User: A glutamate on one helix of the target, a TNase-like domain-containing protein from an unclassified Sphingomonas, faces this nanobody. How do the two meet?

Target sequence: MATAAGVASAASTAAAAASALSGGKAVSARFTICGHAKRIDCMVDGDTFWMAGTKIRIADIDTPETHPPRCASEARAGKAATLEMQALLNAGPFTLVPIKRDVDRYGRKLRIVERDGKSLGEALVRTGLARRYGGGKRAPWCRTGWF

Starting nanobody: QVQLVESGGGLVQAGGSLRLSCAASGLTLSDYYMAWFRRAPGKEREFVAAINGYTGVTYYADSVKGRFTISRDHAKNTVSLQMNSLRPEDTAVYYCAAKKLGERRLIDRPEGYNYWGQGTRVTVSA

Modelled complex:
Amino acid sequence: MATAAGVASAASTAAAAASALSGGKAVSARFTICGHAKRIDCMVDGDTFWMAGTKIRIADIDTPETHPPRCASEARAGKAATLEMQALLNAGPFTLVPIKRDVDRYGRKLRIVERDGKSLGEALVRTGLARRYGGGKRAPWCRTGWF
Amino acid sequence: QVQLVESGGGLVQAGGSLRLSCAASGLTLSDYYMAWFRRAPGKEREFVAAINGYTGVTYYADSVKGRFTISRDHAKNTVSLQMNSLRPEDTAVYYCAAKKLGERRLIDRPEGYNYWGQGTRVTVSA
């Protein structure tokens, strides 16, 4: 039987996922971890990802930095947050909900990511790998021990 | 009320395999990080592996990466540790532990875990 991987590359349906950036329509994609290739649908870290070639910042949370981390514990927590948000996004359709400010000073689209009316950012907070964020100072993530 | 019961320990030759199981009662896996720790004679408890019961994402100590696999079964409410390519250094009592999601305590520290099993002994002979 032929491998389903080539047939299952439906995650490359960037055009369907791109329409979600304009509103609250349900969208889905298969997110990888961003590498060296052109970024279409991939995770940068736990609060930042690319969808349909657009860089999106998950506006309601803060996660540990991965580029670069400030210490070993932040590096581990940041990797964990990235993998956990990847799993949440890949679990099924979600919506991108705009906030008052559409784009930050770095050019990233600001969105709250929701499924069934509930924030996936908040789901990541529930795991302990994200903090709620309202735009102020960011608390440090470095501590002794593993993440 | 919450109980964690480990099984599957025993004596095995180096290079061999064992599968540990942790039966949980009084908790729902999706509300917890589930983890394995181990304690060798004369040493402190050491983190081995964890799984987020909600997302399924796994974490491993560097010393066991590539050899051990943690997994969960929601239907049986169990967590398992498949241990391959065992070494004499893996000899220890292995403990199952549960940490409530949303707590900011570290997943690799025993102090972060609310519930513990009694342990199961693994001996790896040279």

Model: The structures and binding outcomes here are all computed, and none has been measured. That glutamate, Glu84, hydrogen-bonds with Asn52, Thr55 and Tyr59 in the binder's CDR2 loop. The binder's CDR3 loop makes a backbone hydrogen bond with target Arg126 and lies against target Trp146 and Phe147. Each candidate is compared with its parent, the best design so far.

User: What's Leu101Phe in the binder likely to do to binding?

Model: It is predicted to enhance it. This CDR3 leucine only grazes target Arg126 and Thr127, whereas phenylalanine rests against both. Its broad ring probably covers the nonpolar parts of their side chains better. This candidate becomes the parent.

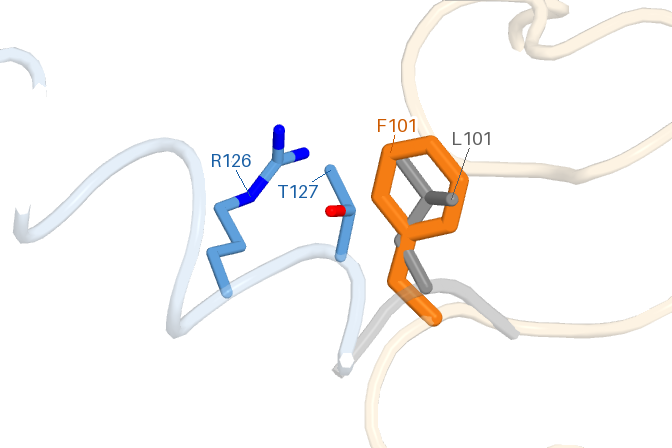
Leu101Phe beside target Arg126 and Thr127, with the old side chain gray, the new one orange and target residues blue. In every panel, a dashed line is a polar contact in that particular model; the text goes by what most predictions agree on, which may be fewer bonds.

User: Is binding preserved, improved or reduced following Asn52Thr with Asp108Leu?

Model: Greatly reduced, in the prediction. In the parent, Asn52 hydrogen-bonds to target Glu84, while Asp108 in CDR3 has no stable partner. The candidate cannot be placed reliably on the target, so its contacts are unknown and neither swap can take the blame alone. The parent stays.

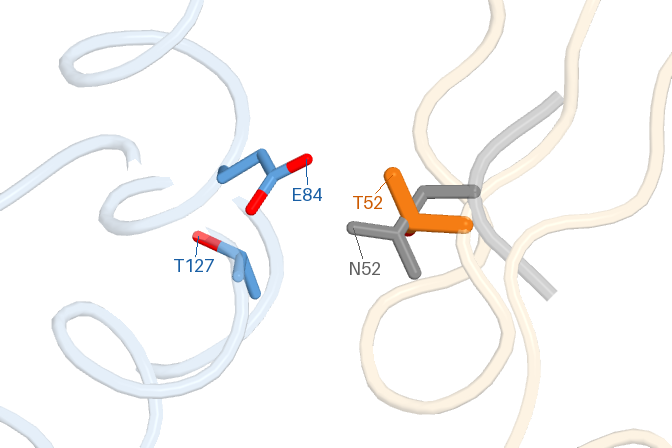
Asn52Thr, with target Glu84 and Thr127.

User: Compared with the parent, does the Asn52Met version bind better?

Model: No, predicted binding declines sharply. Methionine touches target Glu84 and Thr127 but cannot donate asparagine's hydrogen bond. The binder shifts, and its Thr55 no longer nestles against Glu84. This suggests that the carboxylate needs a polar partner here, and the swap is dropped.

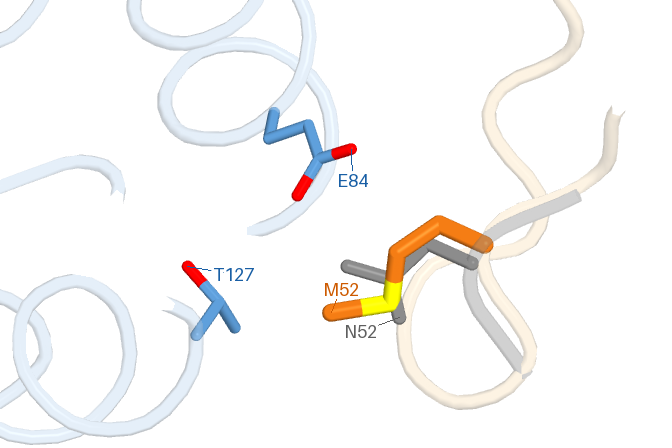
Asn52Met, with target Glu84 and Thr127.

User: What's Arg105Asn likely to do?

Model: Likely nothing, as modelled. This CDR3 arginine only brushes target Phe147, and asparagine finds no lasting contact, so there seems to be little to lose or gain. The parent is unchanged.

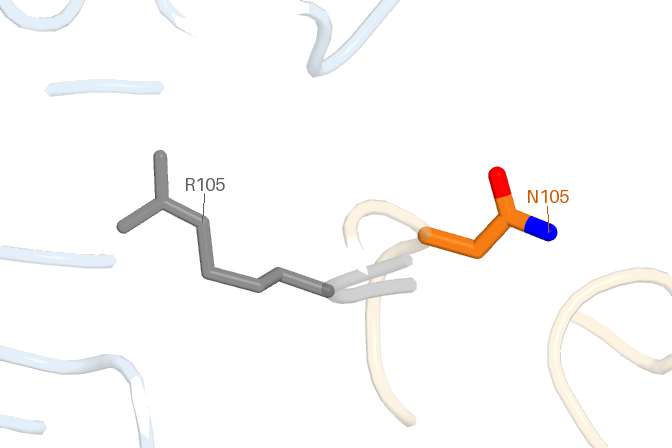
Arg105Asn, with the old binder laid onto the new pose and no target residue near enough to draw.

User: Is binding preserved, improved or reduced with Arg105Tyr?

Model: Preserved, by the prediction. In place of arginine's light touch, tyrosine lies against target Ala80, Leu129 and Phe147. The contacts don't explain why that extra packing brings no benefit. The parent keeps its arginine.

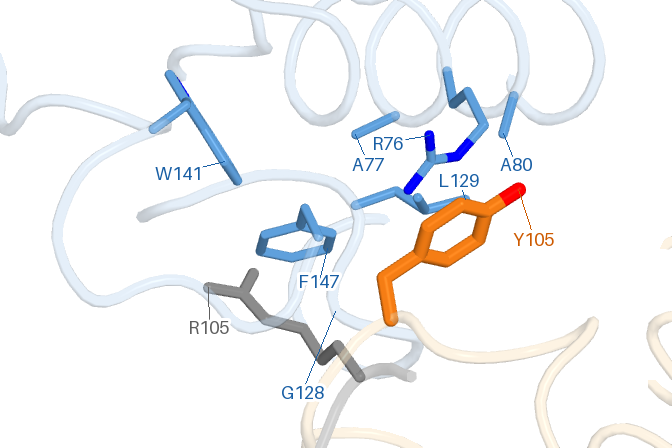
Arg105Tyr amid target residues including Ala80, Leu129 and Phe147.

User: Does Gly102Leu improve on the parent?

Model: No, binding is expected to decline. The backbone of this CDR3 glycine hydrogen-bonds to the backbone of target Arg126. Leucine leans on that arginine but loses the bond, perhaps because a side chain hinders the close approach or loop shape that glycine allows. Glycine stays.

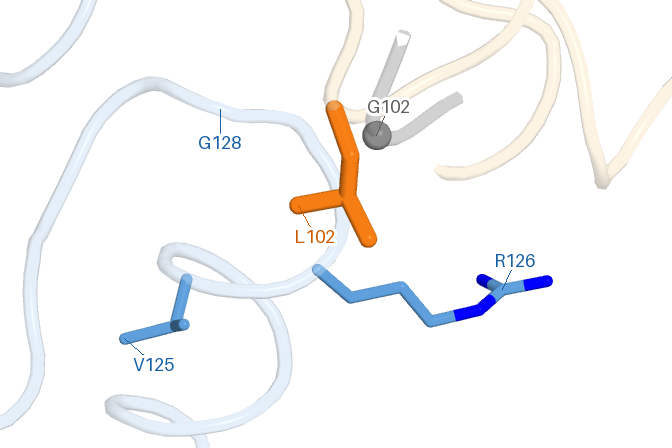
Gly102Leu, with target Val125, Arg126 and Gly128.

User: What's the likely effect of Arg105Leu?

Model: It is predicted to strengthen binding. Leucine trades arginine's faint contact with target Phe147 for packing against Gly128 and Leu129. A compact nonpolar side chain may fit this spot well, though tyrosine also reaches Leu129 with no gain, so that contact alone isn't the explanation. This candidate is the new parent.

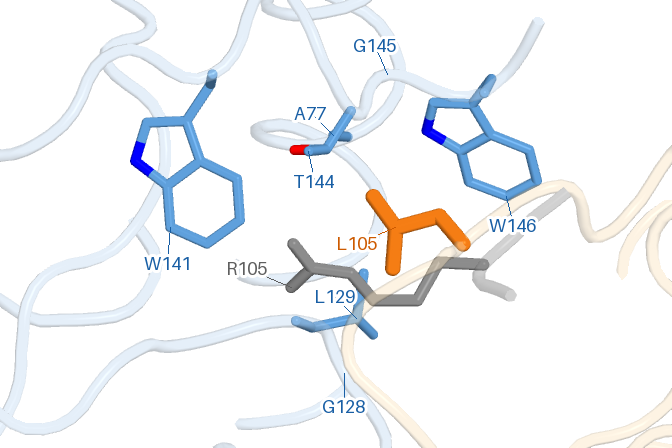
Arg105Leu amid target residues including Gly128, Leu129 and Trp146.

User: Is binding preserved, improved or reduced following Leu105Gly with Ile107Met?

Model: Improved, as modelled. Glycine gives up leucine's packing and forms a backbone hydrogen bond with target Trp146. Methionine skims target Ala80, where isoleucine has no steady contact. Nearby in CDR3, Leu106 now settles against target Arg76 and Ala77, and Asp108 forms a salt bridge with Arg76, although binder Thr55 loses its packing against Glu84.

Glycine's flexibility may let the loop sit differently, but the swaps come together and neither earns the credit alone. Both pass into the parent.

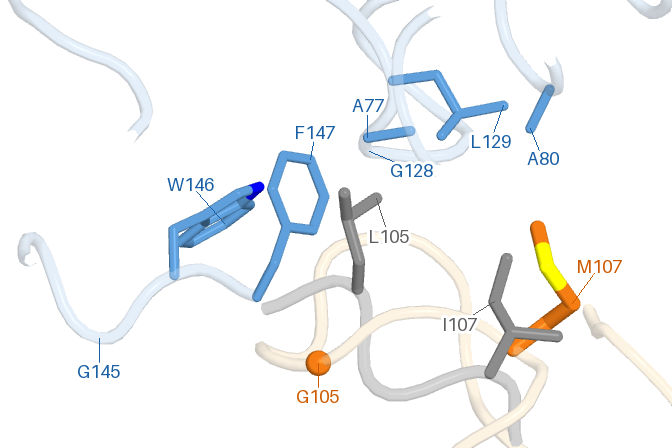
Leu105Gly and Ile107Met amid target residues including Ala80, Leu129 and Trp146.

User: Does the version with Tyr54Leu and Gly105Phe bind better than that parent?

Model: No, predicted binding falls steeply. Tyr54 in CDR2 rests on target Leu88, while leucine only grazes Ala123, Arg126 and Thr127. Phenylalanine exchanges glycine's backbone bond for glancing contact with target Trp146 and Phe147, and binder Leu106 leaves Arg76 and Ala77. Either swap could be responsible, and neither is kept.

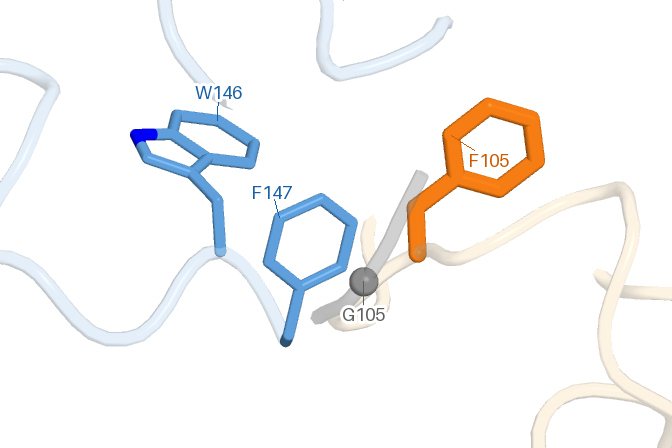
Gly105Phe, with target Trp146 and Phe147.

User: What's Arg104Trp likely to do to binding?

Model: It is expected to diminish it greatly. This CDR3 arginine hydrogen-bonds to the backbone of target Thr144 and lies along Trp146. Tryptophan retains only the packing, and the bond between binder Gly105 and Trp146 goes too. Arginine's long, polar side chain may help hold the two loops in register, and it stays in the parent.

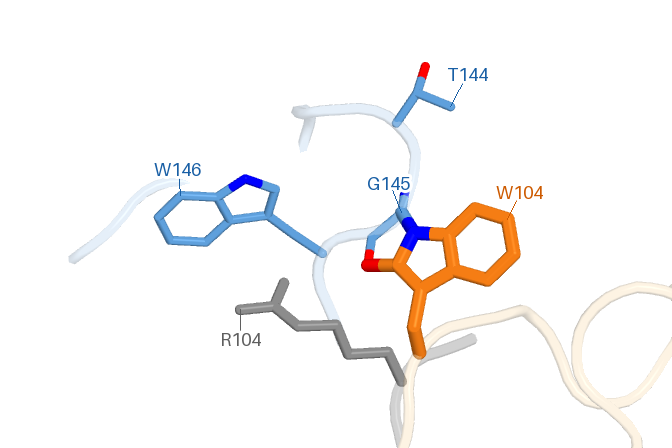
Arg104Trp, with target Thr144, Gly145 and Trp146.

User: Is binding preserved, improved or reduced after Thr55His with Leu106Glu?

Model: Heavily reduced, in the prediction. Histidine keeps threonine's hydrogen bond to target Glu84 and its contact with Leu88. Glutamate loses leucine's hold on target Arg76, Ala77 and Phe147, and the binder shifts. A charge may be unwelcome on that largely nonpolar patch, but this pair cannot separate the two effects. Both swaps are dropped.

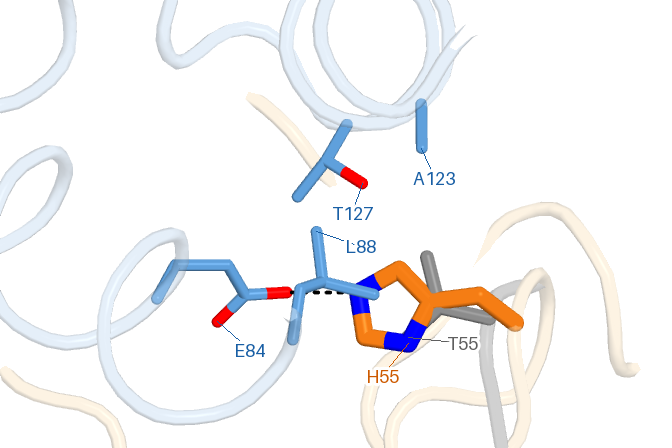
Thr55His, with the old binder laid onto the new pose, beside target Glu84, Leu88, Ala123 and Thr127.

User: Does Phe101Trp with Asp108Asn improve on the parent?

Model: No, computed binding is far weaker. Tryptophan keeps phenylalanine's contacts and adds target Ala123, while neutral asparagine loses the salt bridge to Arg76. The binder moves, also breaking Gly105's backbone bond and a salt bridge from its Asp31 to target Arg126. The larger ring, the missing charge or both may be at fault. The parent stands.

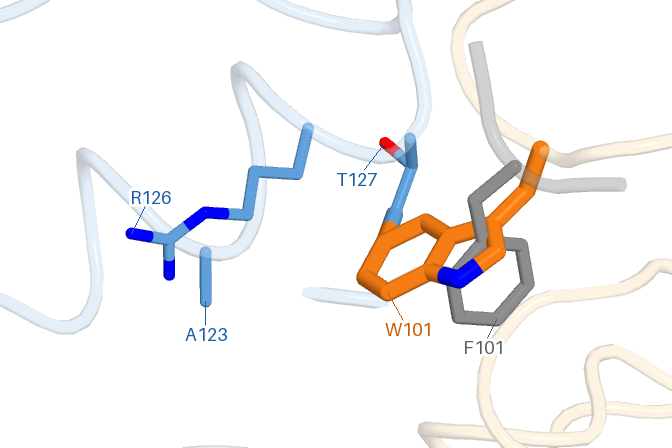
Phe101Trp, with target Ala123, Arg126 and Thr127.

User: What's Thr55His likely to do by itself?

Model: It is predicted to weaken binding a great deal. Like threonine, histidine bonds to target Glu84 and touches Leu88, so its own contacts don't explain the drop. Its binder neighbours change, however: Asn52 loses packing against Glu84, Tyr54 trades Leu88 for Arg126, and Val57 trades Leu83 for Ala87. The bulkier ring may crowd CDR2, and threonine stays. This also means that the earlier pair doesn't establish what Leu106Glu costs.

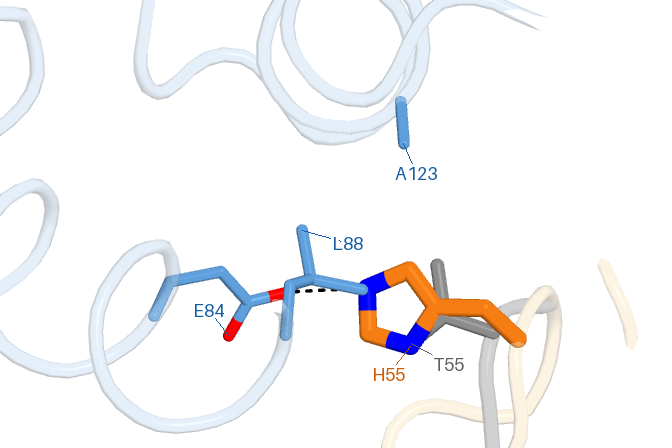
Thr55His, with the old binder laid onto the new pose, near target Glu84, Leu88 and Ala123.

User: Is binding preserved, improved or reduced following Tyr33Lys?

Model: Much reduced, as modelled. This CDR1 tyrosine sits against target Thr127, and lysine finds no stable partner. In CDR3, Gly105 loses its bond to target Trp146, and Leu106 comes away from Arg76 and Ala77. The ring may support the neighbouring loop in a way that a flexible, charged chain cannot. Tyrosine is retained.

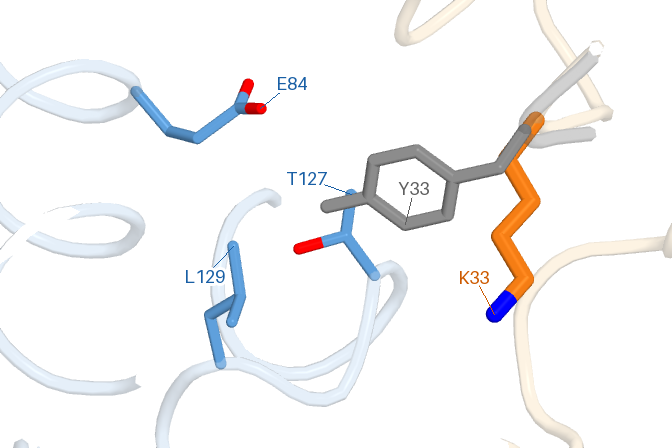
Tyr33Lys, with target Glu84, Thr127 and Leu129.

User: Compared with the parent, does Tyr54Leu with Phe101Val bind better?

Model: No, a large decline is predicted. Leucine loses tyrosine's contact with target Leu88 and gains nothing steady. Valine still meets target Thr127 but lacks phenylalanine's contact with Arg126. Both smaller side chains seem to fall short of surfaces that the rings cover, though their shares of the loss are unknown. Neither is carried forward.

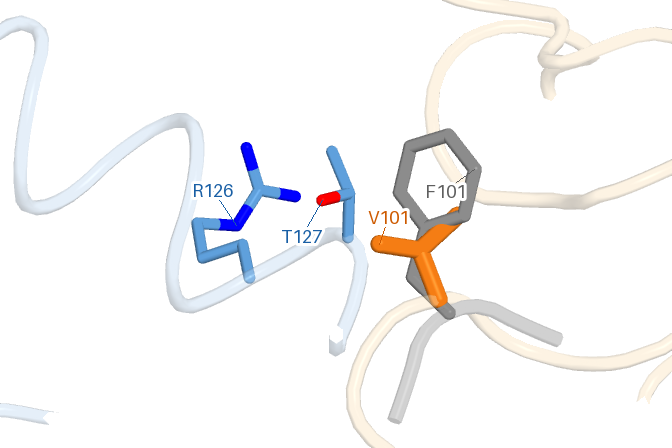
Phe101Val, with target Arg126 and Thr127.

User: What's Tyr54Ile likely to do?

Model: It is expected to diminish binding severely. Where tyrosine sits firmly on target Leu88, isoleucine merely brushes Leu88, Ala123, Arg126 and Thr127, and binder Thr55 loses its hydrogen bond to Glu84. Being nonpolar is apparently not enough here, and the ring's reach and shape may matter, which also fits both candidates carrying Tyr54Leu. The parent keeps its tyrosine.

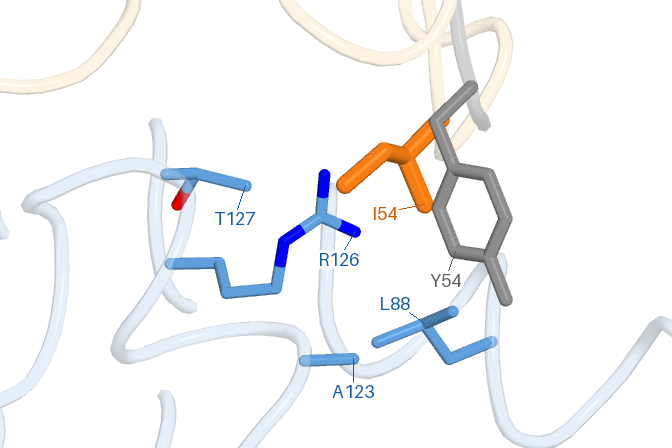
Tyr54Ile, with target Leu88, Ala123, Arg126 and Thr127.

User: Which design comes out best overall?

Model: The one carrying Leu101Phe, Arg105Gly and Ile107Met relative to the start. It is predicted to bind far better than the starting nanobody, and its interface is modelled with confidence.

Final sequence: QVQLVESGGGLVQAGGSLRLSCAASGLTLSDYYMAWFRRAPGKEREFVAAINGYTGVTYYADSVKGRFTISRDHAKNTVSLQMNSLRPEDTAVYYCAAKKFGERGLMDRPEGYNYWGQGTRVTVSA

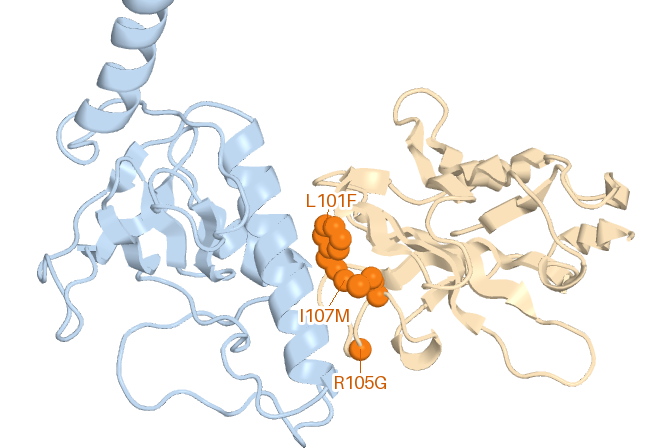
The whole final complex, with the target pale blue, the binder pale orange and the side chains that differ from the start as orange spheres.

User: So what does this target want from a binder?

Model: The predictions favor hydrogen-bond donors around target Glu84: compact ones at binder Asn52 and Thr55, joined by Tyr59. Beside them, Tyr54 and Val57 cover target Leu88 and Leu83. At target Arg126 and Thr127, they favor the binder's aromatic Tyr33 and Phe101, with Gly102 supplying a backbone bond.

Along the target loop from Thr144 to Phe147, the favored arrangement has binder Arg104 and Gly105 bonding to the backbone and nonpolar Leu106 packing alongside, with Met107 accompanying the glycine. The binder's acidic Asp31 and Asp108 pair with target Arg126 and Arg76, though no candidate isolates the worth of either bridge.

The predictions argue against extra bulk at binder positions 52, 55 and 102, against giving up the rings at 33 and 54, and against trading the hydrogen bonds at 52, 102 or 104 for packing alone.